# Substitutions in a minibinder against adenylate kinase

How do you bind a mostly helical surface where small hydrophobic side chains sit among arginines, amides and a glutamate, with a loop of hydroxyl and amide groups alongside? Covering nonpolar surface is generally favorable, but polar groups that lose their water need new partners. That is the problem posed by this site on adenylate kinase from Alphaproteobacteria.

Target sequence: MADELDRILIVGNGGSGKTWLSGRLASRLRLPVIHMDDLRWQPGRYGVARDNQIVAREVAEAGNAEQWLMEGVYGWLARIVVPRATTMIWLDIPEEECIQNVRLRGIQGGGSEQAFEDLLEWVAGYRTRSNTSCFAAHLALYDAFPSSKVRLKSRDEITSYLGRLPE

Starting minibinder, 83 residues: SRQELFDRAFEVFLIVMAAQGQDGKIFQPFLASEFAANPGLSIREFLVEIFLGLLFGDDDDEKKIKKKRKKAEKEVDKAIAAS

Folding the sequences together gives this model.
């Protein structure tokens, strides 16, 4: 019988702590990690998108494994692996906290000040944007998810959740 | 039966993917889940929405979406005729 922690999907806004939590969970649970951004953008070419069908196929292929931890903001990619996910974690962190986390990380090498401001504005728009990477899309995925799921609304809740997991 | 309708939809999906040089079998769990969630759509309507999602991801430009929808309709109609 599949363990409820065999295939974990983490969704949330930019800056919500998906990457941090995924690293801690992957280490503790010994799961291979897939970061959707690693598939979404061309290697070494931040902001340069790959062909959507190629990305979708790579996500589907990764999701076919028996064990994984996959994280991302992209609802259109998350939908592909929802049928195989055993647990969904939604990091529903207040936008202001997400913005603070992005500011703390700072501008990545090669990035412009304008691109960074655009990112902050995009993060701030979590509840107002209307694509698959928004609050409403993540809520819809979460509400429809039929298996084990948890909605975490603060850093403290994320830390508490991590502390409750078996070793 | 509903299962027979899905088997038909999946067959058409595979034909569209093959016409693009791709093996679509990896998407079966995704298609099955989406088909079950959309009982009011015909096979044609269902597949158009599936390919629309795969083609534009998070693209929300209405002009691009309209163009991509017409492309998806054409490919799906062609595959239905071939099946």
């Amino acid at each position: 019988m599949a363990d409820e922690l065999d295939r974990i999907l983490i969704v949330g806004n930019g800056g919500s702590g998906k990457t941090w939590l995924s690293g801690r969970l992957a280490s503790r649970l010994r799961l291979p990690v897939i970061h959707m951004d690693d598939l979404r953008w061309q290697p070494g070419r931040y902001g340069v998108a790959r062909d959507n069908q190629i990305v979708a196929r790579e996500v589907a292929e990764a999701g076919n494994a028996e064990q994984w931890l996959m994280e991302g903001v992209y609802g259109w990619l998350a939908r592909i692996v929802v049928p195989r996910a055993t647990t969904m974690i939604w990091l529903d962190i207040p936008e202001e906290e997400c913005i603070q986390n992005v500011r703390l990380r700072g501008i990545q090498g090669g990035g412009s000040e304008q691109a960074f401001e655009d990112l902050l504005e995009w993060v701030a728009g979590y509840r107002t944007r209307s694509n698959t990477s928004c609050f409403a899309a993540h809520l819809a995925l979460y509400d429809a998810f039929p298996s084990s799921k948890v909605r975490l609304k603060s850093r403290d809740e994320i830390t508490s959740y991590l502390g409750r997991l078996p070793e | 039966s509903r299962q027979e309708l899905f088997d038909r939809a999946f067959e058409v999906f595979l034909i569209v993917m093959a016409a693009q040089g791709q093996d679509g079998k990896i998407f079966q769990p995704f298609l099955a889940s989406e088909f079950a969630a959309n009982p009011g759509l015909s096979i044609r309507e269902f597949l158009v929405e599936i390919f629309l999602g795969l083609l534009f991801g998070d693209d929300d430009d209405e002009k691009k979406i309209k163009k991509k929808r017409k492309k998806a309709e054409k490919e799906v109609d062609k595959a239905i005729a071939a099946s």

All structures and binding effects here are computed estimates, and none has been tested experimentally. Each candidate is made from, and compared with, the best design so far, called the parent.

## Gln22→Arg + Leu54→Gln

The Gln22→Arg + Leu54→Gln variant shows poorer predicted binding. In the parent, loop residue Gln22 hydrogen-bonds to the target's Gln53 and Arg57. Arginine keeps the bond to Gln53, loses Arg57 and forms a salt bridge with target Asp51. On binder helix 3, Leu54 only grazes the target, whereas glutamine lies against target Arg79 and hydrogen-bonds to it.

Packing also shifts around binder Ile26, Leu55 and Phe56. The new polar contacts may not repay that rearrangement, though neither substitution can be blamed alone. The parent stays.

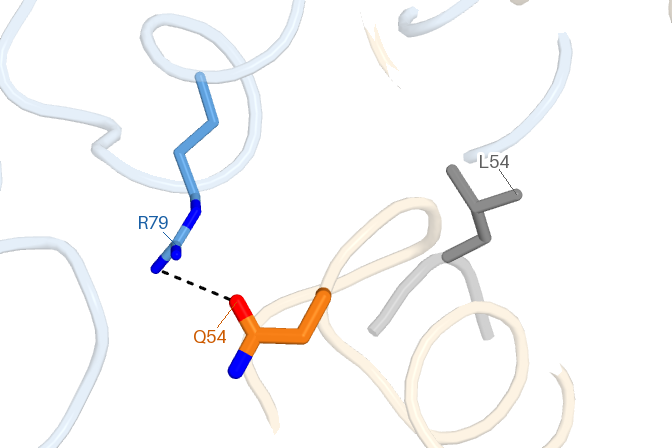
Leu54→Gln near target Arg79, with the old binder laid onto the new pose, the old side chain gray, the new one orange and the target residue blue. Here and below, any dashes link polar atoms that lie close in one sampled model; only those that persist from model to model count as bonds in the text.

## Phe27→Gln

Engineered into the parent, Phe27→Gln is predicted to loosen binding greatly. Phe27, on binder helix 2, rests against target Ala56, Arg57, Ala60 and Ile80. Those alanines, the isoleucine and the arginine's aliphatic stem make a natural seat for an aromatic ring. With glutamine, the binder has no reliable modeled placement, probably because an amide covers this patch poorly and is costly to dehydrate. Phe27 is kept.

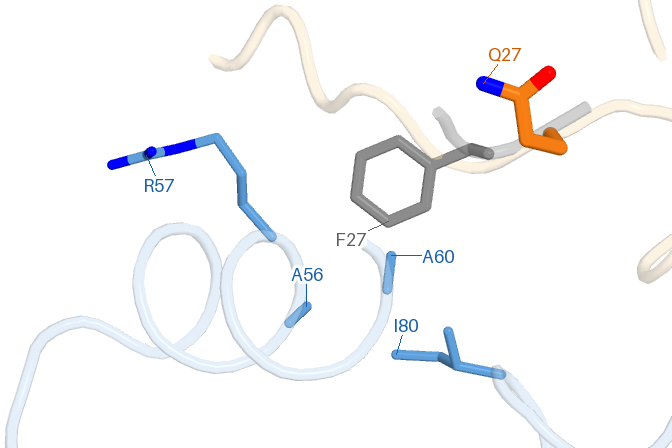
Phe27→Gln with target Ala56, Arg57, Ala60 and Ile80.

## Asp23→Glu + Phe56→Glu

For Asp23→Glu + Phe56→Glu, the prediction is a far worse binder. The parent's loop residue Asp23 hydrogen-bonds through its backbone to target Arg57, while Phe56 on helix 3 just brushes target Asn52. The candidate yields no trustworthy complex, so there are no new contacts to read. A longer side chain might disturb the loop, or the added charge might be unwelcome on helix 3. Neither substitution is carried forward.

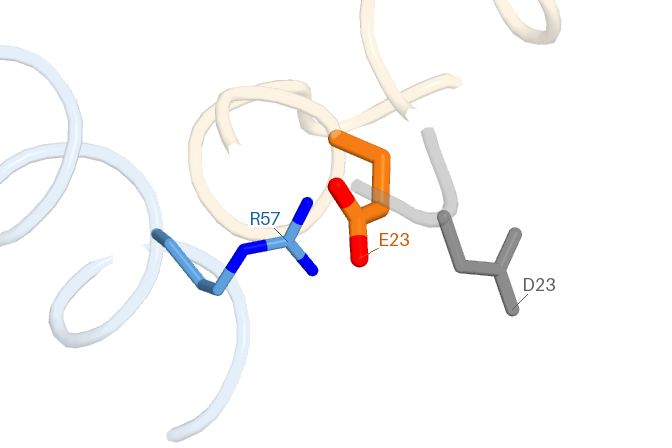
Asp23→Glu near target Arg57, with the variant laid onto the parent's pose.

## Glu34→Arg

Variant Glu34→Arg behaves in the model as roughly the parent's equal. Glu34 on binder helix 2 forms a salt bridge with target Arg79. Arginine finds no steady partner, and binder Phe27 also loses its contact with target Ile80. That even a charge reversal is tolerated suggests the bridge adds little, as is common for ion pairs exposed to water. The parent is retained.

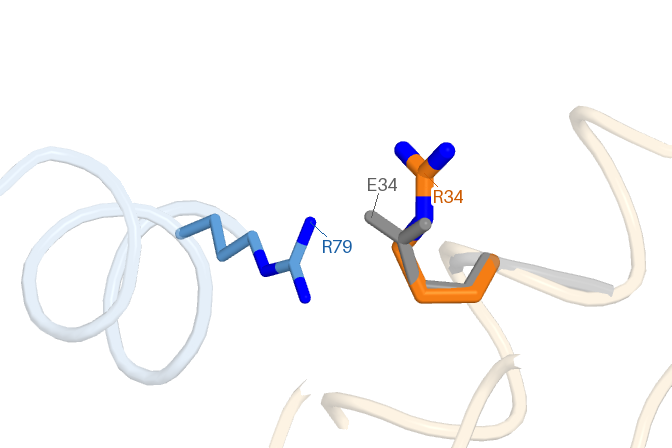
Glu34→Arg beside target Arg79.

## Phe30→Asp + Glu34→Gln

The Phe30→Asp + Glu34→Gln candidate shows far poorer computed binding and cannot be placed on the target with confidence. In the parent, Phe30 on helix 2 lies against target Arg79 and Ile80, extending the nonpolar face that includes binder Phe27. Aspartate puts a short, charged group there, while Gln34 gives up the charge that pairs with Arg79. Since position 34 tolerates arginine, losing the ring is the likelier cause, although it is not tested alone. Both substitutions are dropped.

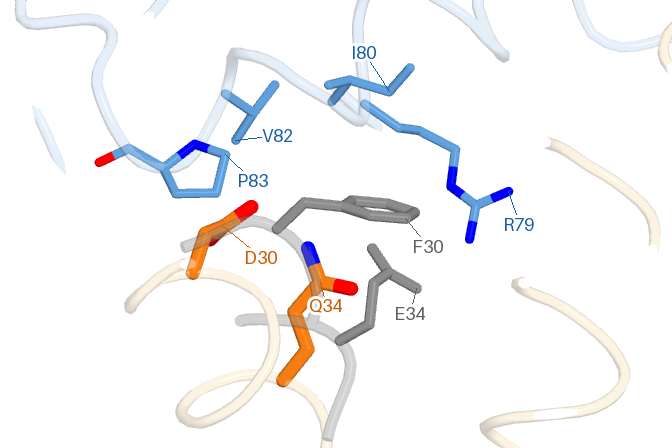
Phe30→Asp + Glu34→Gln laid onto the parent's pose, with target Arg79, Ile80, Val82 and Pro83.

## Gln20→Met + Phe56→Leu

Introduced together, Gln20→Met + Phe56→Leu tighten predicted binding. Gln20 on binder helix 1 hardly reaches target Gln53, whereas methionine settles against it. Leu56, like the phenylalanine before it, only skims target Asn52. Elsewhere, packing is lost between binder Leu55 and target Gln53, and between binder Asp58 and target Thr132. The methionine contact could help, but so could removing a bulky ring from the edge of the interface. This candidate becomes the parent.

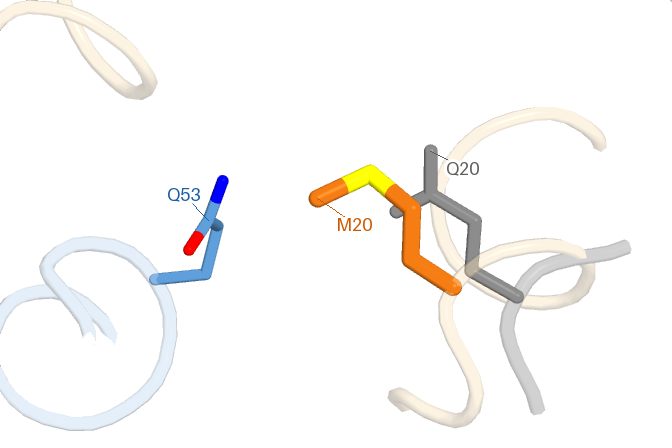
Gln20→Met beside target Gln53.

## Met20→Gln + Leu56→Lys

Met20→Gln + Leu56→Lys is expected to make a better binder. The restored Gln20 now hydrogen-bonds to target Gln53 in place of methionine's packing, and binder Asp58 regains its packing against target Thr132. Lys56 remains at the fringe of target Asn52.

This candidate becomes the parent. It differs from the start only by Phe56→Lys, so the net predicted gain over the start belongs to lysine. Its direct contacts do not explain why, though a position that may face solvent would suit a charged side chain.

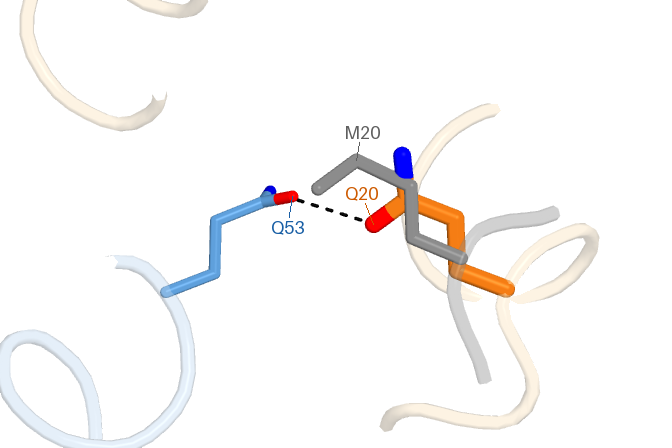
Met20→Gln beside target Gln53.

## Phe27→Ser

Variant Phe27→Ser is modeled as a severely compromised binder, with no dependable bound arrangement. Serine is too small to span target Ala56, Arg57, Ala60 and Ile80 as the ring does. Both a longer and a shorter polar residue fare badly here, which points to a need for hydrophobic bulk. The parent stands.

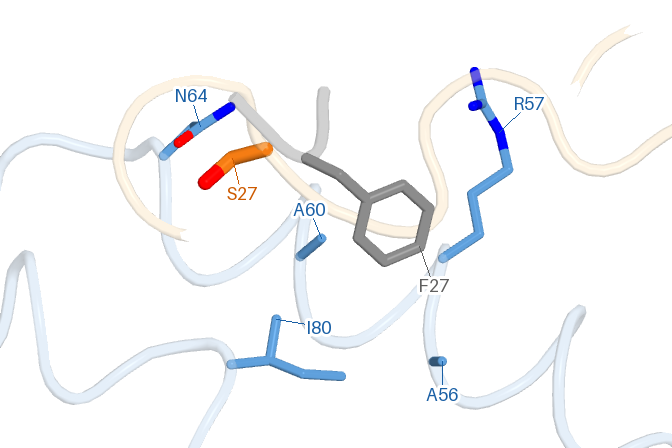
Phe27→Ser laid onto the parent's pose, with target Ala56, Arg57, Ala60, Asn64 and Ile80.

## Ile26→Pro + Glu34→Tyr

The Ile26→Pro + Glu34→Tyr variant shows much weaker predicted binding, and no convincing complex emerges. Ile26 on binder helix 2 contacts target Ala60, Glu61 and Asn64, with a backbone hydrogen bond to Asn64 as well. Proline lacks an amide hydrogen and restricts the backbone, so it could upset the geometry next to binder Phe27. Tyr34 gives up the salt bridge to target Arg79 and adds bulk, so it may share the blame. Neither is kept.

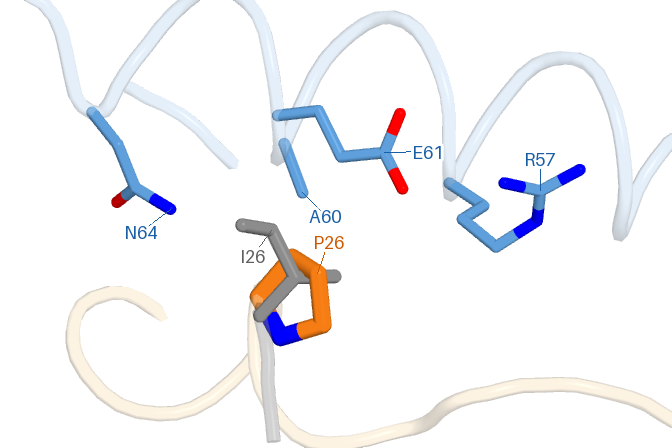
Ile26→Pro with target Arg57, Ala60, Glu61 and Asn64.

## Leu55→Asn + Asp58→Gln

Built into the parent, Leu55→Asn + Asp58→Gln sharply loosen modeled binding. On binder helix 3, Asn55 keeps leucine's backbone hydrogen bond to target Asn52 and its packing against Gln53, and adds a hydrogen bond to Gln53.

More changes at binder loop residue 58. Aspartate nestles against target Trp76, Asn131 and Thr132 and hydrogen-bonds to both backbone and side chains of Thr132 and Ser133. Glutamine instead contacts target Tyr74, with a backbone hydrogen bond to Asn131 and a hydrogen bond to Ser133. Losing the carboxylate's network is a plausible cause, although this pair does not isolate it. The parent is unchanged.

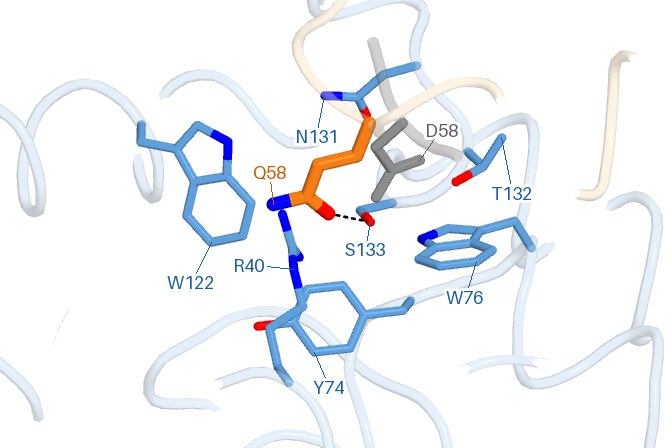
Asp58→Gln with target Arg40, Tyr74, Trp76, Trp122, Asn131, Thr132 and Ser133.

## Asp23→Glu + Glu34→Asp

The computed verdict on Asp23→Glu + Glu34→Asp is a far worse binder, whose position on the target is uncertain. Both substitutions preserve charge and alter reach, one at the backbone contact with target Arg57 and the other at the salt bridge with target Arg79. Both candidates containing Glu23 fare badly, so the binder loop may depend on aspartate for its shape. That remains an inference, since each has another substitution. The parent stays.

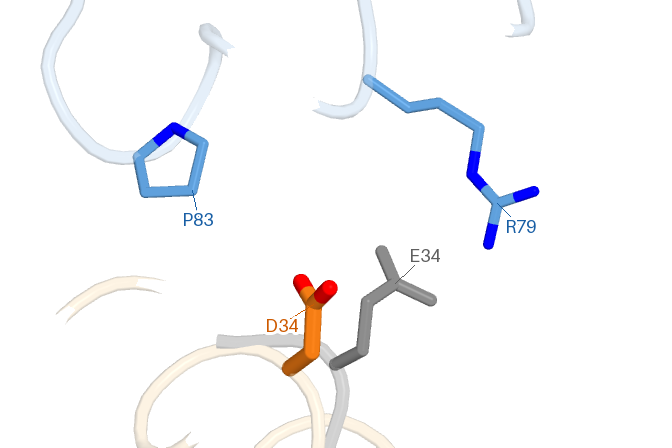
Glu34→Asp laid onto the parent's pose, with target Arg79 and Pro83.

## Leu55→Val

Variant Leu55→Val is predicted to bind about as well as the parent. Valine preserves both the backbone hydrogen bond to target Asn52 and the packing against Gln53. A backbone bond needs no particular side chain, and the smaller aliphatic group apparently covers enough surface. With no clear gain, Leu55 is retained.

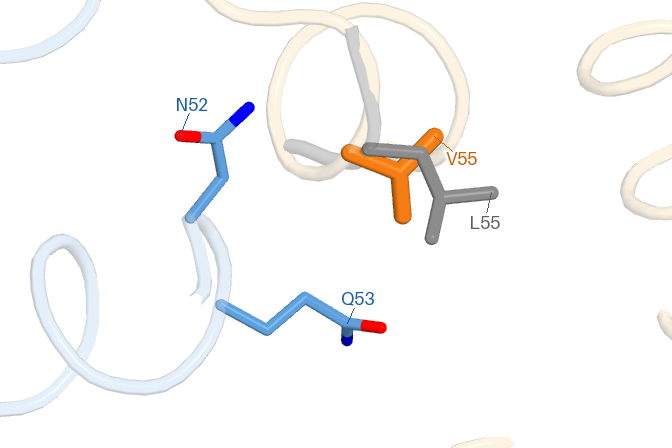
Leu55→Val with target Asn52 and Gln53.

## Ile26→Val

The Ile26→Val variant shows better predicted binding. Valine still sits against target Ala60 and Glu61 and keeps the backbone hydrogen bond to Asn64, but no longer packs against that asparagine. It has isoleucine's branching with one carbon fewer, and may fit this partly polar rim more comfortably while leaving the backbone free of proline's restrictions. The contacts alone do not establish that. This candidate becomes the parent.

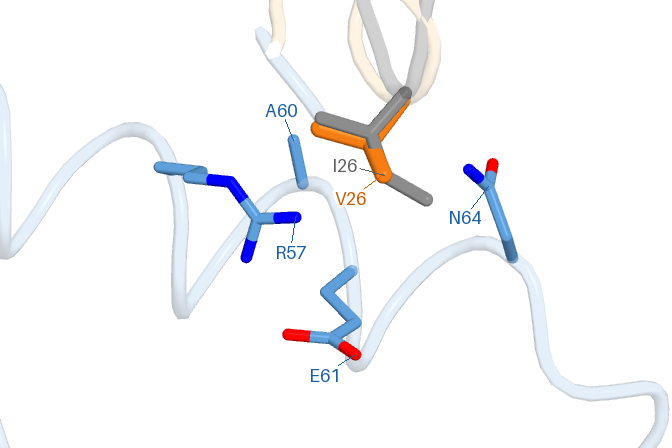
Ile26→Val with target Arg57, Ala60, Glu61 and Asn64.

## Gln22→Thr

Placed in the parent, Gln22→Thr leaves computed binding about the same. In this background, binder Gln22 makes only glancing contact with target Gln53, Ile54 and Arg57, so there seems to be little to lose. The shorter, branched threonine rests against Arg57 without an evident benefit. Gln22 stays.

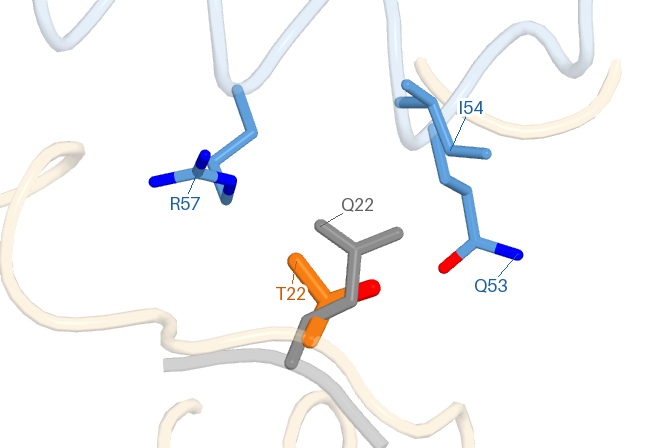
Gln22→Thr with target Gln53, Ile54 and Arg57.

## Asp58→His

Variant Asp58→His behaves as a weaker binder in the model. Histidine hydrogen-bonds to target Arg40 but gives up aspartate's contacts with Trp76, Asn131, Thr132 and Ser133. This single substitution supports the idea that a compact carboxylate suits the target loop's backbone and hydroxyl groups better than a larger, mostly neutral side chain does. Asp58 is kept.

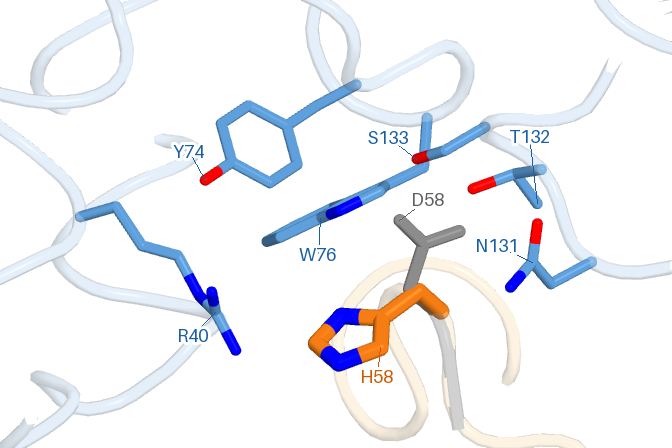
Asp58→His with target Arg40, Tyr74, Trp76, Asn131, Thr132 and Ser133.

## What this target wants from a binder

The best design overall carries Ile26→Val + Phe56→Lys. It is predicted to bind far better than the start, and its interface is modeled with confidence.

Final sequence: SRQELFDRAFEVFLIVMAAQGQDGKVFQPFLASEFAANPGLSIREFLVEIFLGLLKGDDDDEKKIKKKRKKAEKEVDKAIAAS

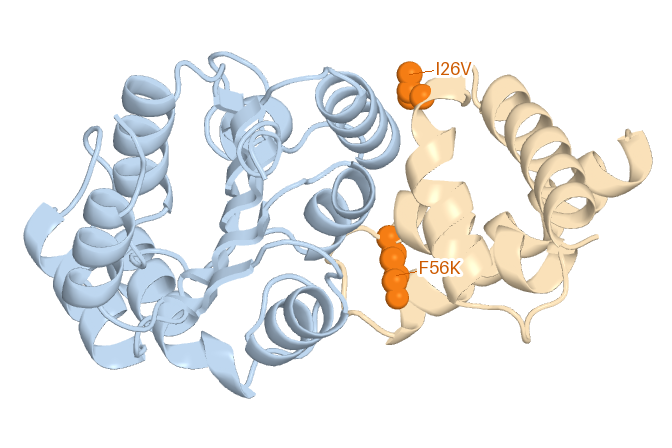
The whole final complex, with the target pale blue, the binder pale orange and the side chains that differ from the start as orange spheres.

The predictions favor a nonpolar face on binder helix 2. Phe27 covers the target patch around Ala56, Ala60 and Ile80, and Phe30 probably supports it against Arg79 and Ile80. At the rim, position 26 does better with valine than isoleucine, while binder Pro29 and Ser33 touch target Arg84 and Pro83, respectively. The other apparent anchor is polar, with the short carboxylate of binder Asp58 hydrogen-bonded to target Thr132 and Ser133.

Around these anchors, the models prefer lysine to phenylalanine at binder position 56 and tolerate Thr22, Arg34 and Val55. They argue against polar residues at 27 and histidine at 58. On the weaker evidence of paired substitutions, they also disfavor Glu23, Pro26, Asp30 and Gln58. Across these candidates, keeping the aromatic packing and the aspartate network appears to matter more for predicted binding than adding a hydrogen bond or salt bridge elsewhere.